# Designing a minibinder against an actinomycete acyl-CoA thioesterase

The target is an acyl-CoA thioesterase from Actinomycetes.

Target sequence: MSEIVAARTPSYSRIELATVTSRAQANLLGNIHGGEVVKLADSAAGIVAQRHSGGPAVTAALDEMAFLEPVRVGDIVRTFAQINWVGSSSMEIGVRIETQPWDEATVLRHVGSAYFVFVAIDGAGAARPVPELEPENDDDRRRMREAGIRRAHRLARRQEIDAARLTP

Starting binder, 75 residues: GTIRIFVSPDDLERYMDALELIYAILEAAGDSEENLKARAIVSKVELKMGKKLEKARANGEPSVFVVLTDEFLNS

Every structure and binding effect described here comes from computation, not measurement.

## Design 1: Y23→E and A40→Q

We begin with binder Y23, in helix 1, which lies against target R158 and hydrogen-bonds to target D162, and binder A40, in helix 2, which rests on target D162 and L166.

Predicted binding is sharply reduced, and the starting binder remains the incumbent, our best so far. The variant cannot be placed reliably. Glutamate may be repelled by D162, or glutamine may crowd a spot suited to alanine.

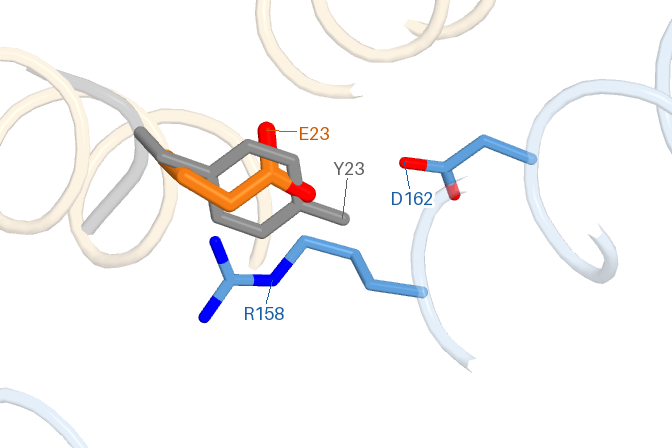
Binder Y23→E near target R158 and D162, with the old side chain gray, the new one orange and target residues blue. Dashes in these pictures mark polar contacts in a single prediction; some don't hold up in repeat predictions, and the text doesn't count them.

## Design 2: R14→N and A40→L

Binder R14, in helix 1, leans on the target's loop residue S88, while A40 again faces target D162 and L166.

This pair scores far below the incumbent, with no trustworthy pose. Leucine might suit L166 chemically, so if position 40 is responsible, size is a plausible reason.

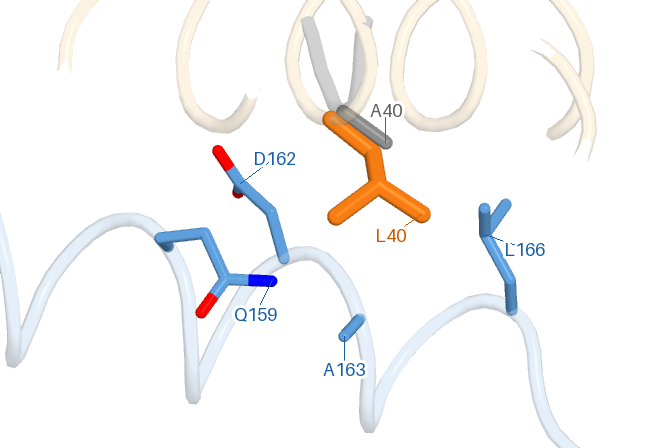
Binder A40→L, overlaid on the earlier pose, with target Q159, D162, A163 and L166.

## Design 3: E13→Y and L36→V

Binder E13 sits against the target's G87–S88 loop and forms a salt bridge with target R151. Binder L36, in helix 2, only grazes target R165 and L166.

The design underperforms badly in silico, and its placement is uncertain. Tyrosine cannot supply the salt bridge, though valine, a poorer helix former than leucine, could also contribute.

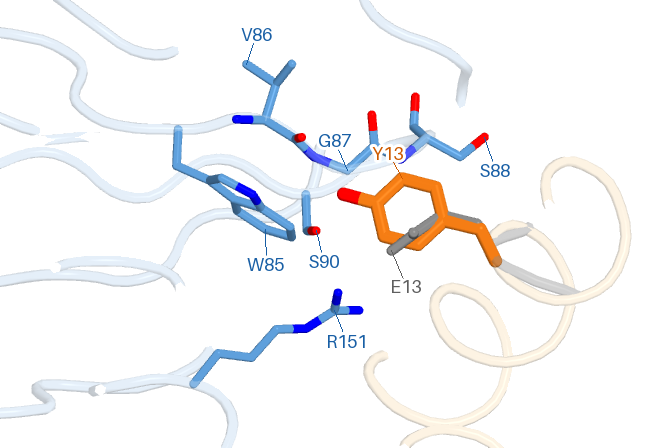
Binder E13→Y, overlaid on the earlier pose, with target W85, G87, S88 and R151.

## Design 4: E13→D and R39→Q

Now binder E13, the partner of target R151, is shortened. Binder R39, in helix 2, pairs with target D162 while lying near the like-charged target R165.

The combination ranks worse. D13 keeps the salt bridge and adds hydrogen bonding to target S88, as does binder D10. But Q39 loses the bridge to D162, and binder L21 loses contact with target I121. These losses may outweigh the gains.

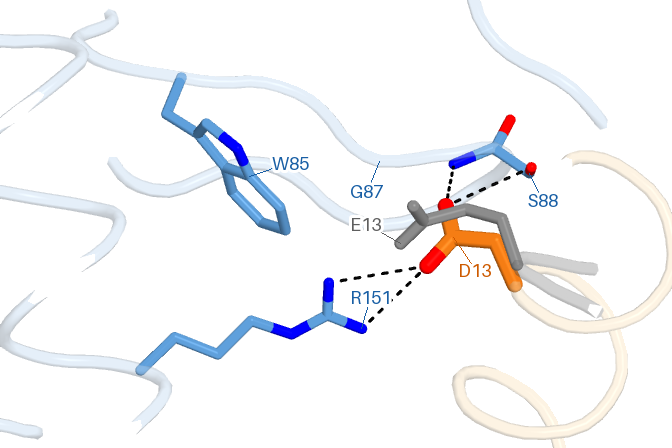
Binder E13→D with target W85, G87, S88 and R151.

## Design 5: L21→F and D31→P

Binder L21, in helix 1, nestles against target I121, A126 and A127. Binder D31, in a loop, just brushes target R165.

Together, the substitutions are predicted to be strongly deleterious, and no dependable pose emerges. The ring may overfill leucine's niche, or proline may distort the loop.

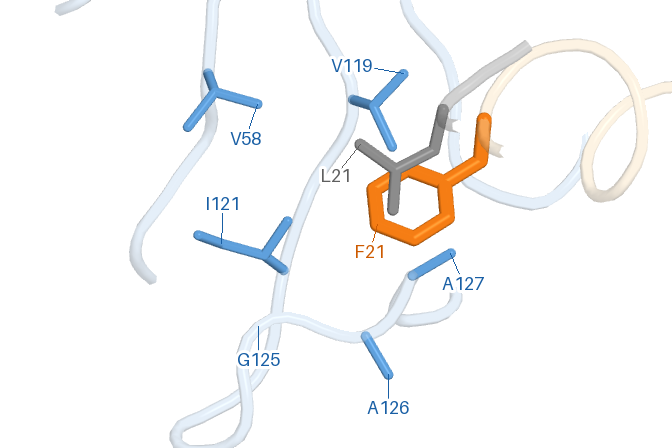
Binder L21→F with target V119, I121, A126 and A127.

## Design 6: E20→A and A40→F

Binder E20, in helix 1, forms salt bridges with target R154 and R158. We also return to binder A40, beside target D162 and L166.

The result ranks far worse, without a reliable pose. Alanine cannot pair with the arginines, and phenylalanine adds considerable bulk. Every enlargement at 40 has accompanied a steep drop, suggesting limited room, though none is tested alone.

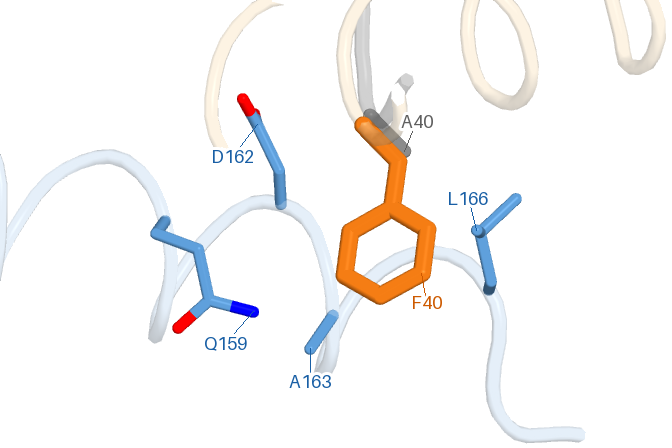
Binder A40→F with target Q159, D162, A163 and L166.

## Design 7: D17→N and L47→H

Binder D17, in helix 1, hydrogen-bonds to the target backbone from S88 to S90 and to the S90 side chain, and pairs with target R151. Binder L47, in helix 2, lies against target L155, A156 and Q159.

Predicted binding is greatly reduced, leaving the complex poorly defined. Asparagine removes a charge apparently well suited to this polar site, while histidine brings polarity to a largely nonpolar patch. Either could be responsible.

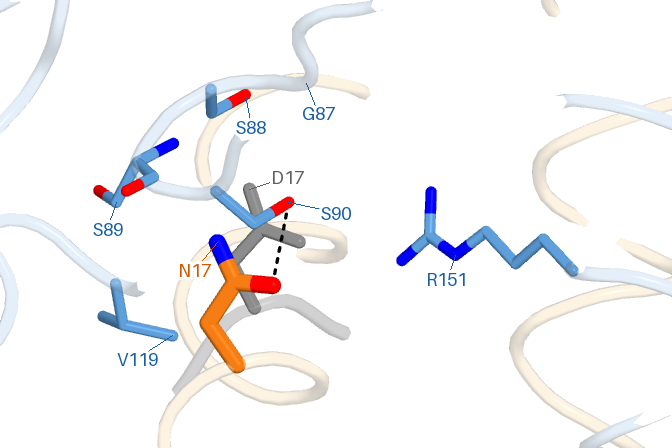
Binder D17→N with target S88, S89, S90 and R151.

## Design 8: E13→R and L47→Q

Here we reverse the charge of binder E13, which pairs with target R151, and put an amide at binder L47, beside target L155, A156 and Q159.

The variant scores far below the incumbent and has no convincing placement. Arginine would probably repel R151, and glutamine offers less hydrophobic surface than leucine.

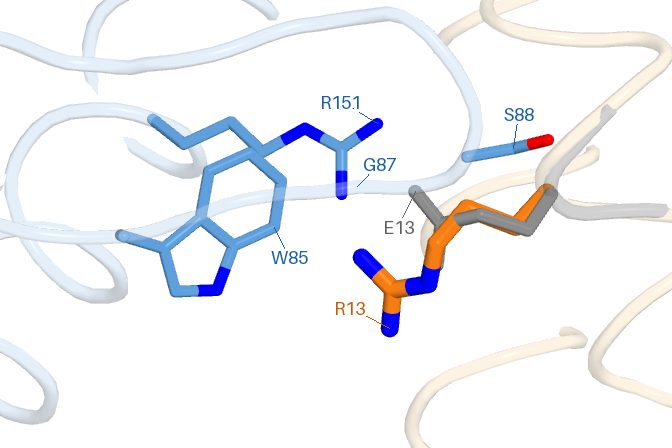
Binder E13→R, overlaid on the earlier pose, with target W85, G87, S88 and R151.

## Design 9: Y23→W and S43→N

Binder Y23 and S43, on neighboring helices, both touch target R158 and hydrogen-bond to target D162. S43 also meets target Q159.

In silico, this design underperforms by a wide margin, with an uncertain pose. Both hydroxyls give way to larger groups, which may not fit the geometry around D162.

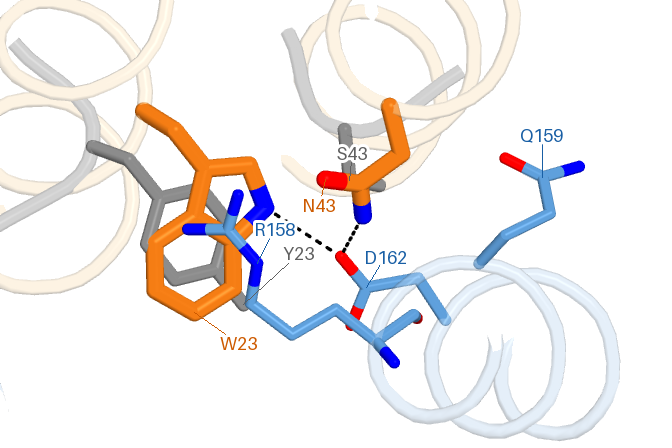
Binder S43→N and Y23→W with target R158, Q159 and D162.

## Design 10: E46→N and G50→F

In helix 2, binder E46 touches target L155 and forms a salt bridge with target R158. Binder G50 makes no lasting target contact.

Predicted binding is greatly improved, and both substitutions enter the new incumbent. N46 gives up the salt bridge and makes only glancing contact, while F50 settles against target R151, A152 and L155. The ring plausibly covers unused surface, and replacing glycine may steady the helix, although the substitutions are not separated.

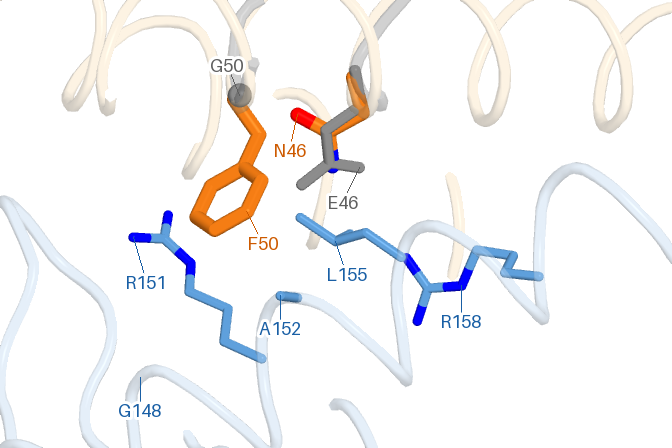
Binder G50→F and E46→N with target R151, A152, L155 and R158.

## Design 11: R14→A and S75→A

Binder R14 rests on target S88, whereas S75, the binder's last residue, has no persistent target contact.

This design outperforms the incumbent in silico and replaces it, so we carry both alanines forward. A14 only skims S88, and A75 stays clear of the target. The contacts do not explain the gain.

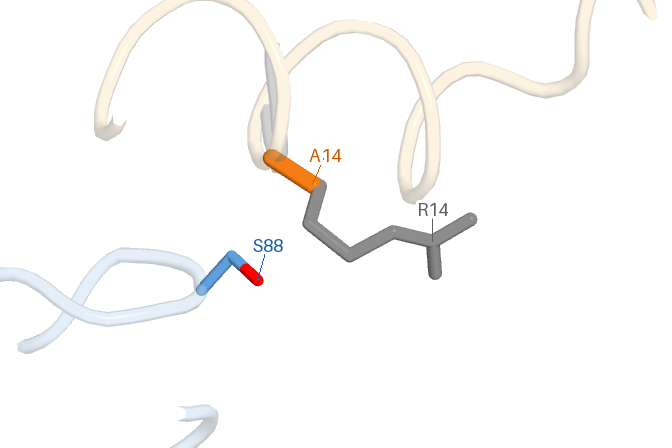
Binder R14→A beside target S88.

## Design 12: E20→D and L47→K

In the incumbent, binder E20 touches target V119 as well as pairing with target R154 and R158. Binder L47 still covers target L155, A156 and Q159.

The pair is predicted to be highly deleterious, and the pose becomes unreliable. Aspartate may lack the necessary reach, while lysine brings charge to leucine's nonpolar patch.

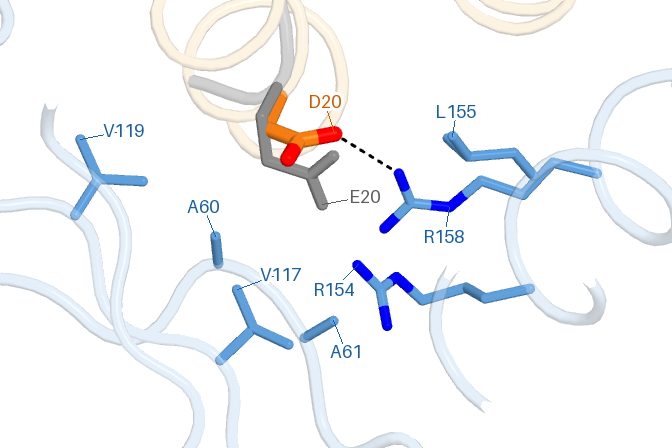
Binder E20→D with target V119, R154 and R158.

## Design 13: M16→I and E33→L

Binder M16, in helix 1, lightly touches target R151 and L155. Binder E33, in helix 2, does not engage the target.

The variant ranks worse. I16 keeps the same faint contacts and L33 makes none, so the interface offers no explanation.

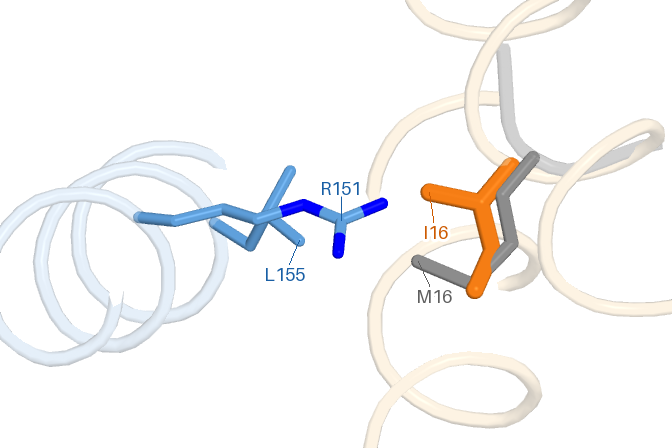
Binder M16→I with target R151 and L155.

## Design 14: D10→E and L12→M

Neither D10 nor L12, both in the binder's first helix, holds a stable contact with the target.

Predicted binding is reduced. The new residues also stay off the target, but binder E13 loses contact with target G87, and binder D17 loses its salt bridge to target R151. Conservative substitutions may thus disturb the interface indirectly.

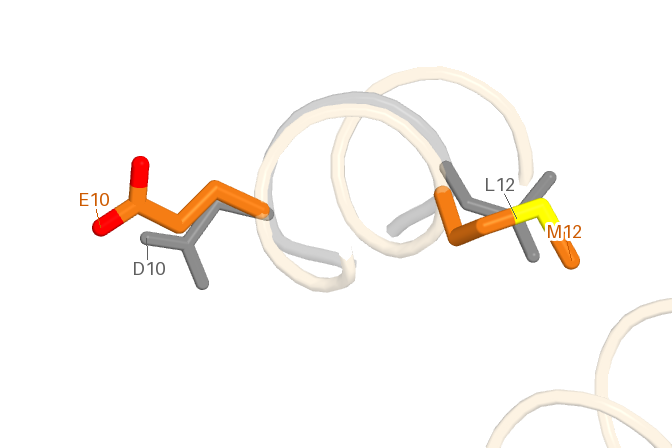
Binder D10→E and L12→M, with no target residue close enough to draw.

## Design 15: Y15→L and M16→I

Binder Y15, in helix 1, has no regular target contact, and its neighbor M16 grazes target R151 and L155.

Predicted binding is essentially unchanged, and the incumbent stays. L15 remains off the target, I16 brushes only R151, and binder E20 loses contact with target V119. Isoleucine seems tolerable here, which points tentatively to E33→L as the problem in design 13.

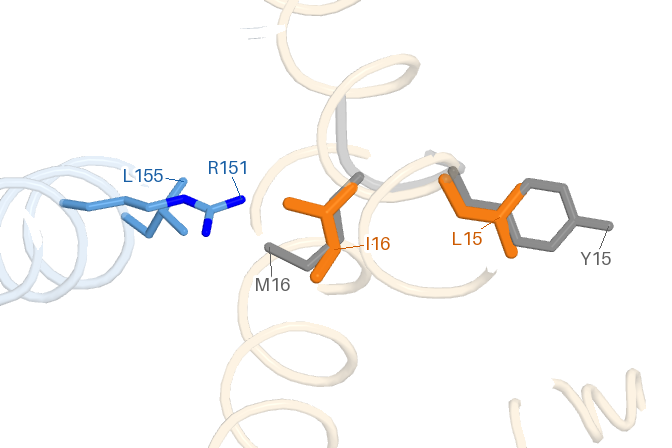
Binder M16→I and Y15→L with target R151 and L155.

## Design 16: N46→Q and F72→D

Binder N46 lies just within reach of target L155 and R158, while F72, in helix 3, is off the interface.

The combination is predicted to be about neutral and is not kept. The longer Q46 rests on L155 and hydrogen-bonds to R158, and D72 makes no target contact. Either the added contacts matter little, or losing F72 offsets them.

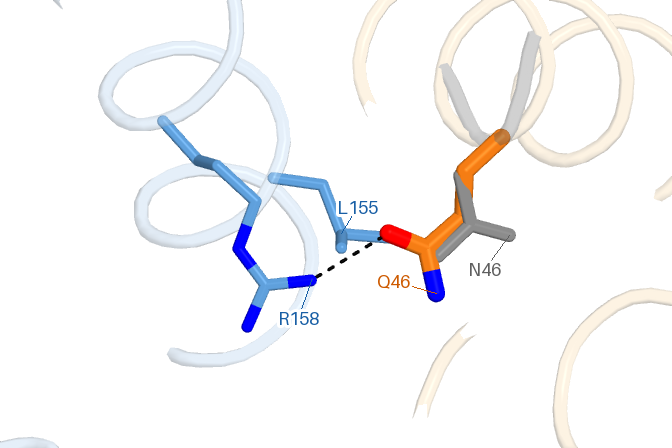
Binder N46→Q with target L155 and R158.

## Design 17: A14→R and L47→K

We restore arginine at binder A14, which skims target S88, and revisit binder L47, against target L155, A156 and Q159.

This design scores far below the incumbent. R14 hardly meets S88. K47 retains A156 and hydrogen-bonds to Q159 but leaves L155, which binder N46 now contacts more closely. Design 10 ranked well with R14, so lysine is the likelier main cause, consistent with the drops accompanying histidine and glutamine at 47.

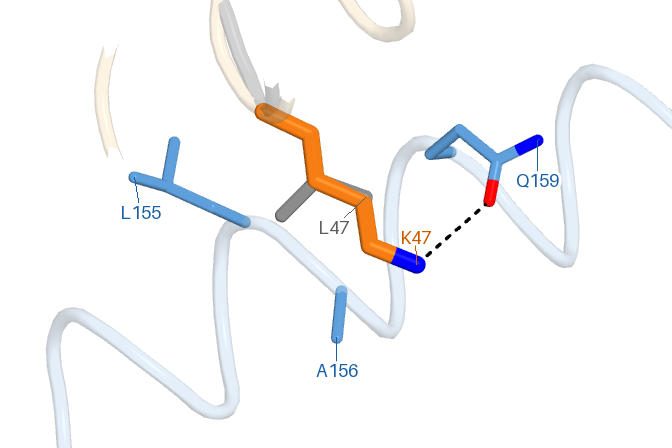
Binder L47→K with target L155, A156 and Q159.

## Design 18: E20→D and D31→P

Binder E20 reaches target V119, R154 and R158, and binder D31 lightly touches target R165.

The design underperforms in silico. D20 keeps the bridge to R158 but loses R154 and V119, and P31 has no lasting target contact. Glutamate's extra length probably matters, though proline may share the cost. The drop is milder than in designs 5 and 12, suggesting that L21→F and L47→K contributed there.

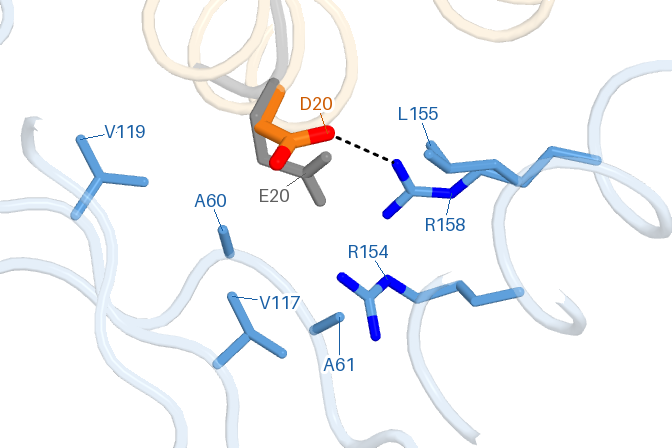
Binder E20→D with target V119, R154 and R158.

## What this target wants from a binder

The overall best is design 11, carrying R14→A, E46→N, G50→F and S75→A. It ranks far better than the start, with a confidently predicted interface.

Final sequence: GTIRIFVSPDDLEAYMDALELIYAILEAAGDSEENLKARAIVSKVNLKMFKKLEKARANGEPSVFVVLTDEFLNA

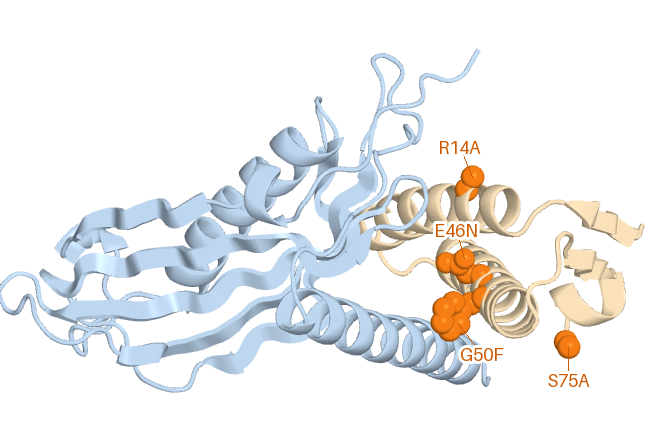
The final complex, with the target pale blue, the binder pale orange and side chains that differ from the start as orange spheres.

The predictions favor an acidic face on binder helix 1: E13 and D17 meeting target R151 and the loop around S88, and a full-length glutamate at 20 spanning target R154 and R158. Around target D162, they favor keeping the hydroxyls of binder Y23 and S43, the positive charge of R39 and a small residue at 40.

They also favor nonpolar coverage. Binder L21 lies against target V119, I121, A126 and A127, and binder A24 against target A60. Binder L47 and F50 cover the target helix around L155, with the aromatic at 50 accompanying the largest predicted gain.

Because every design changes a pair of residues, these preferences remain inferences. They argue against removing helix 1's interface charges, adding bulk at binder positions 21, 23, 40 or 43, and placing polar or charged side chains at 47, even when a new hydrogen bond is on offer.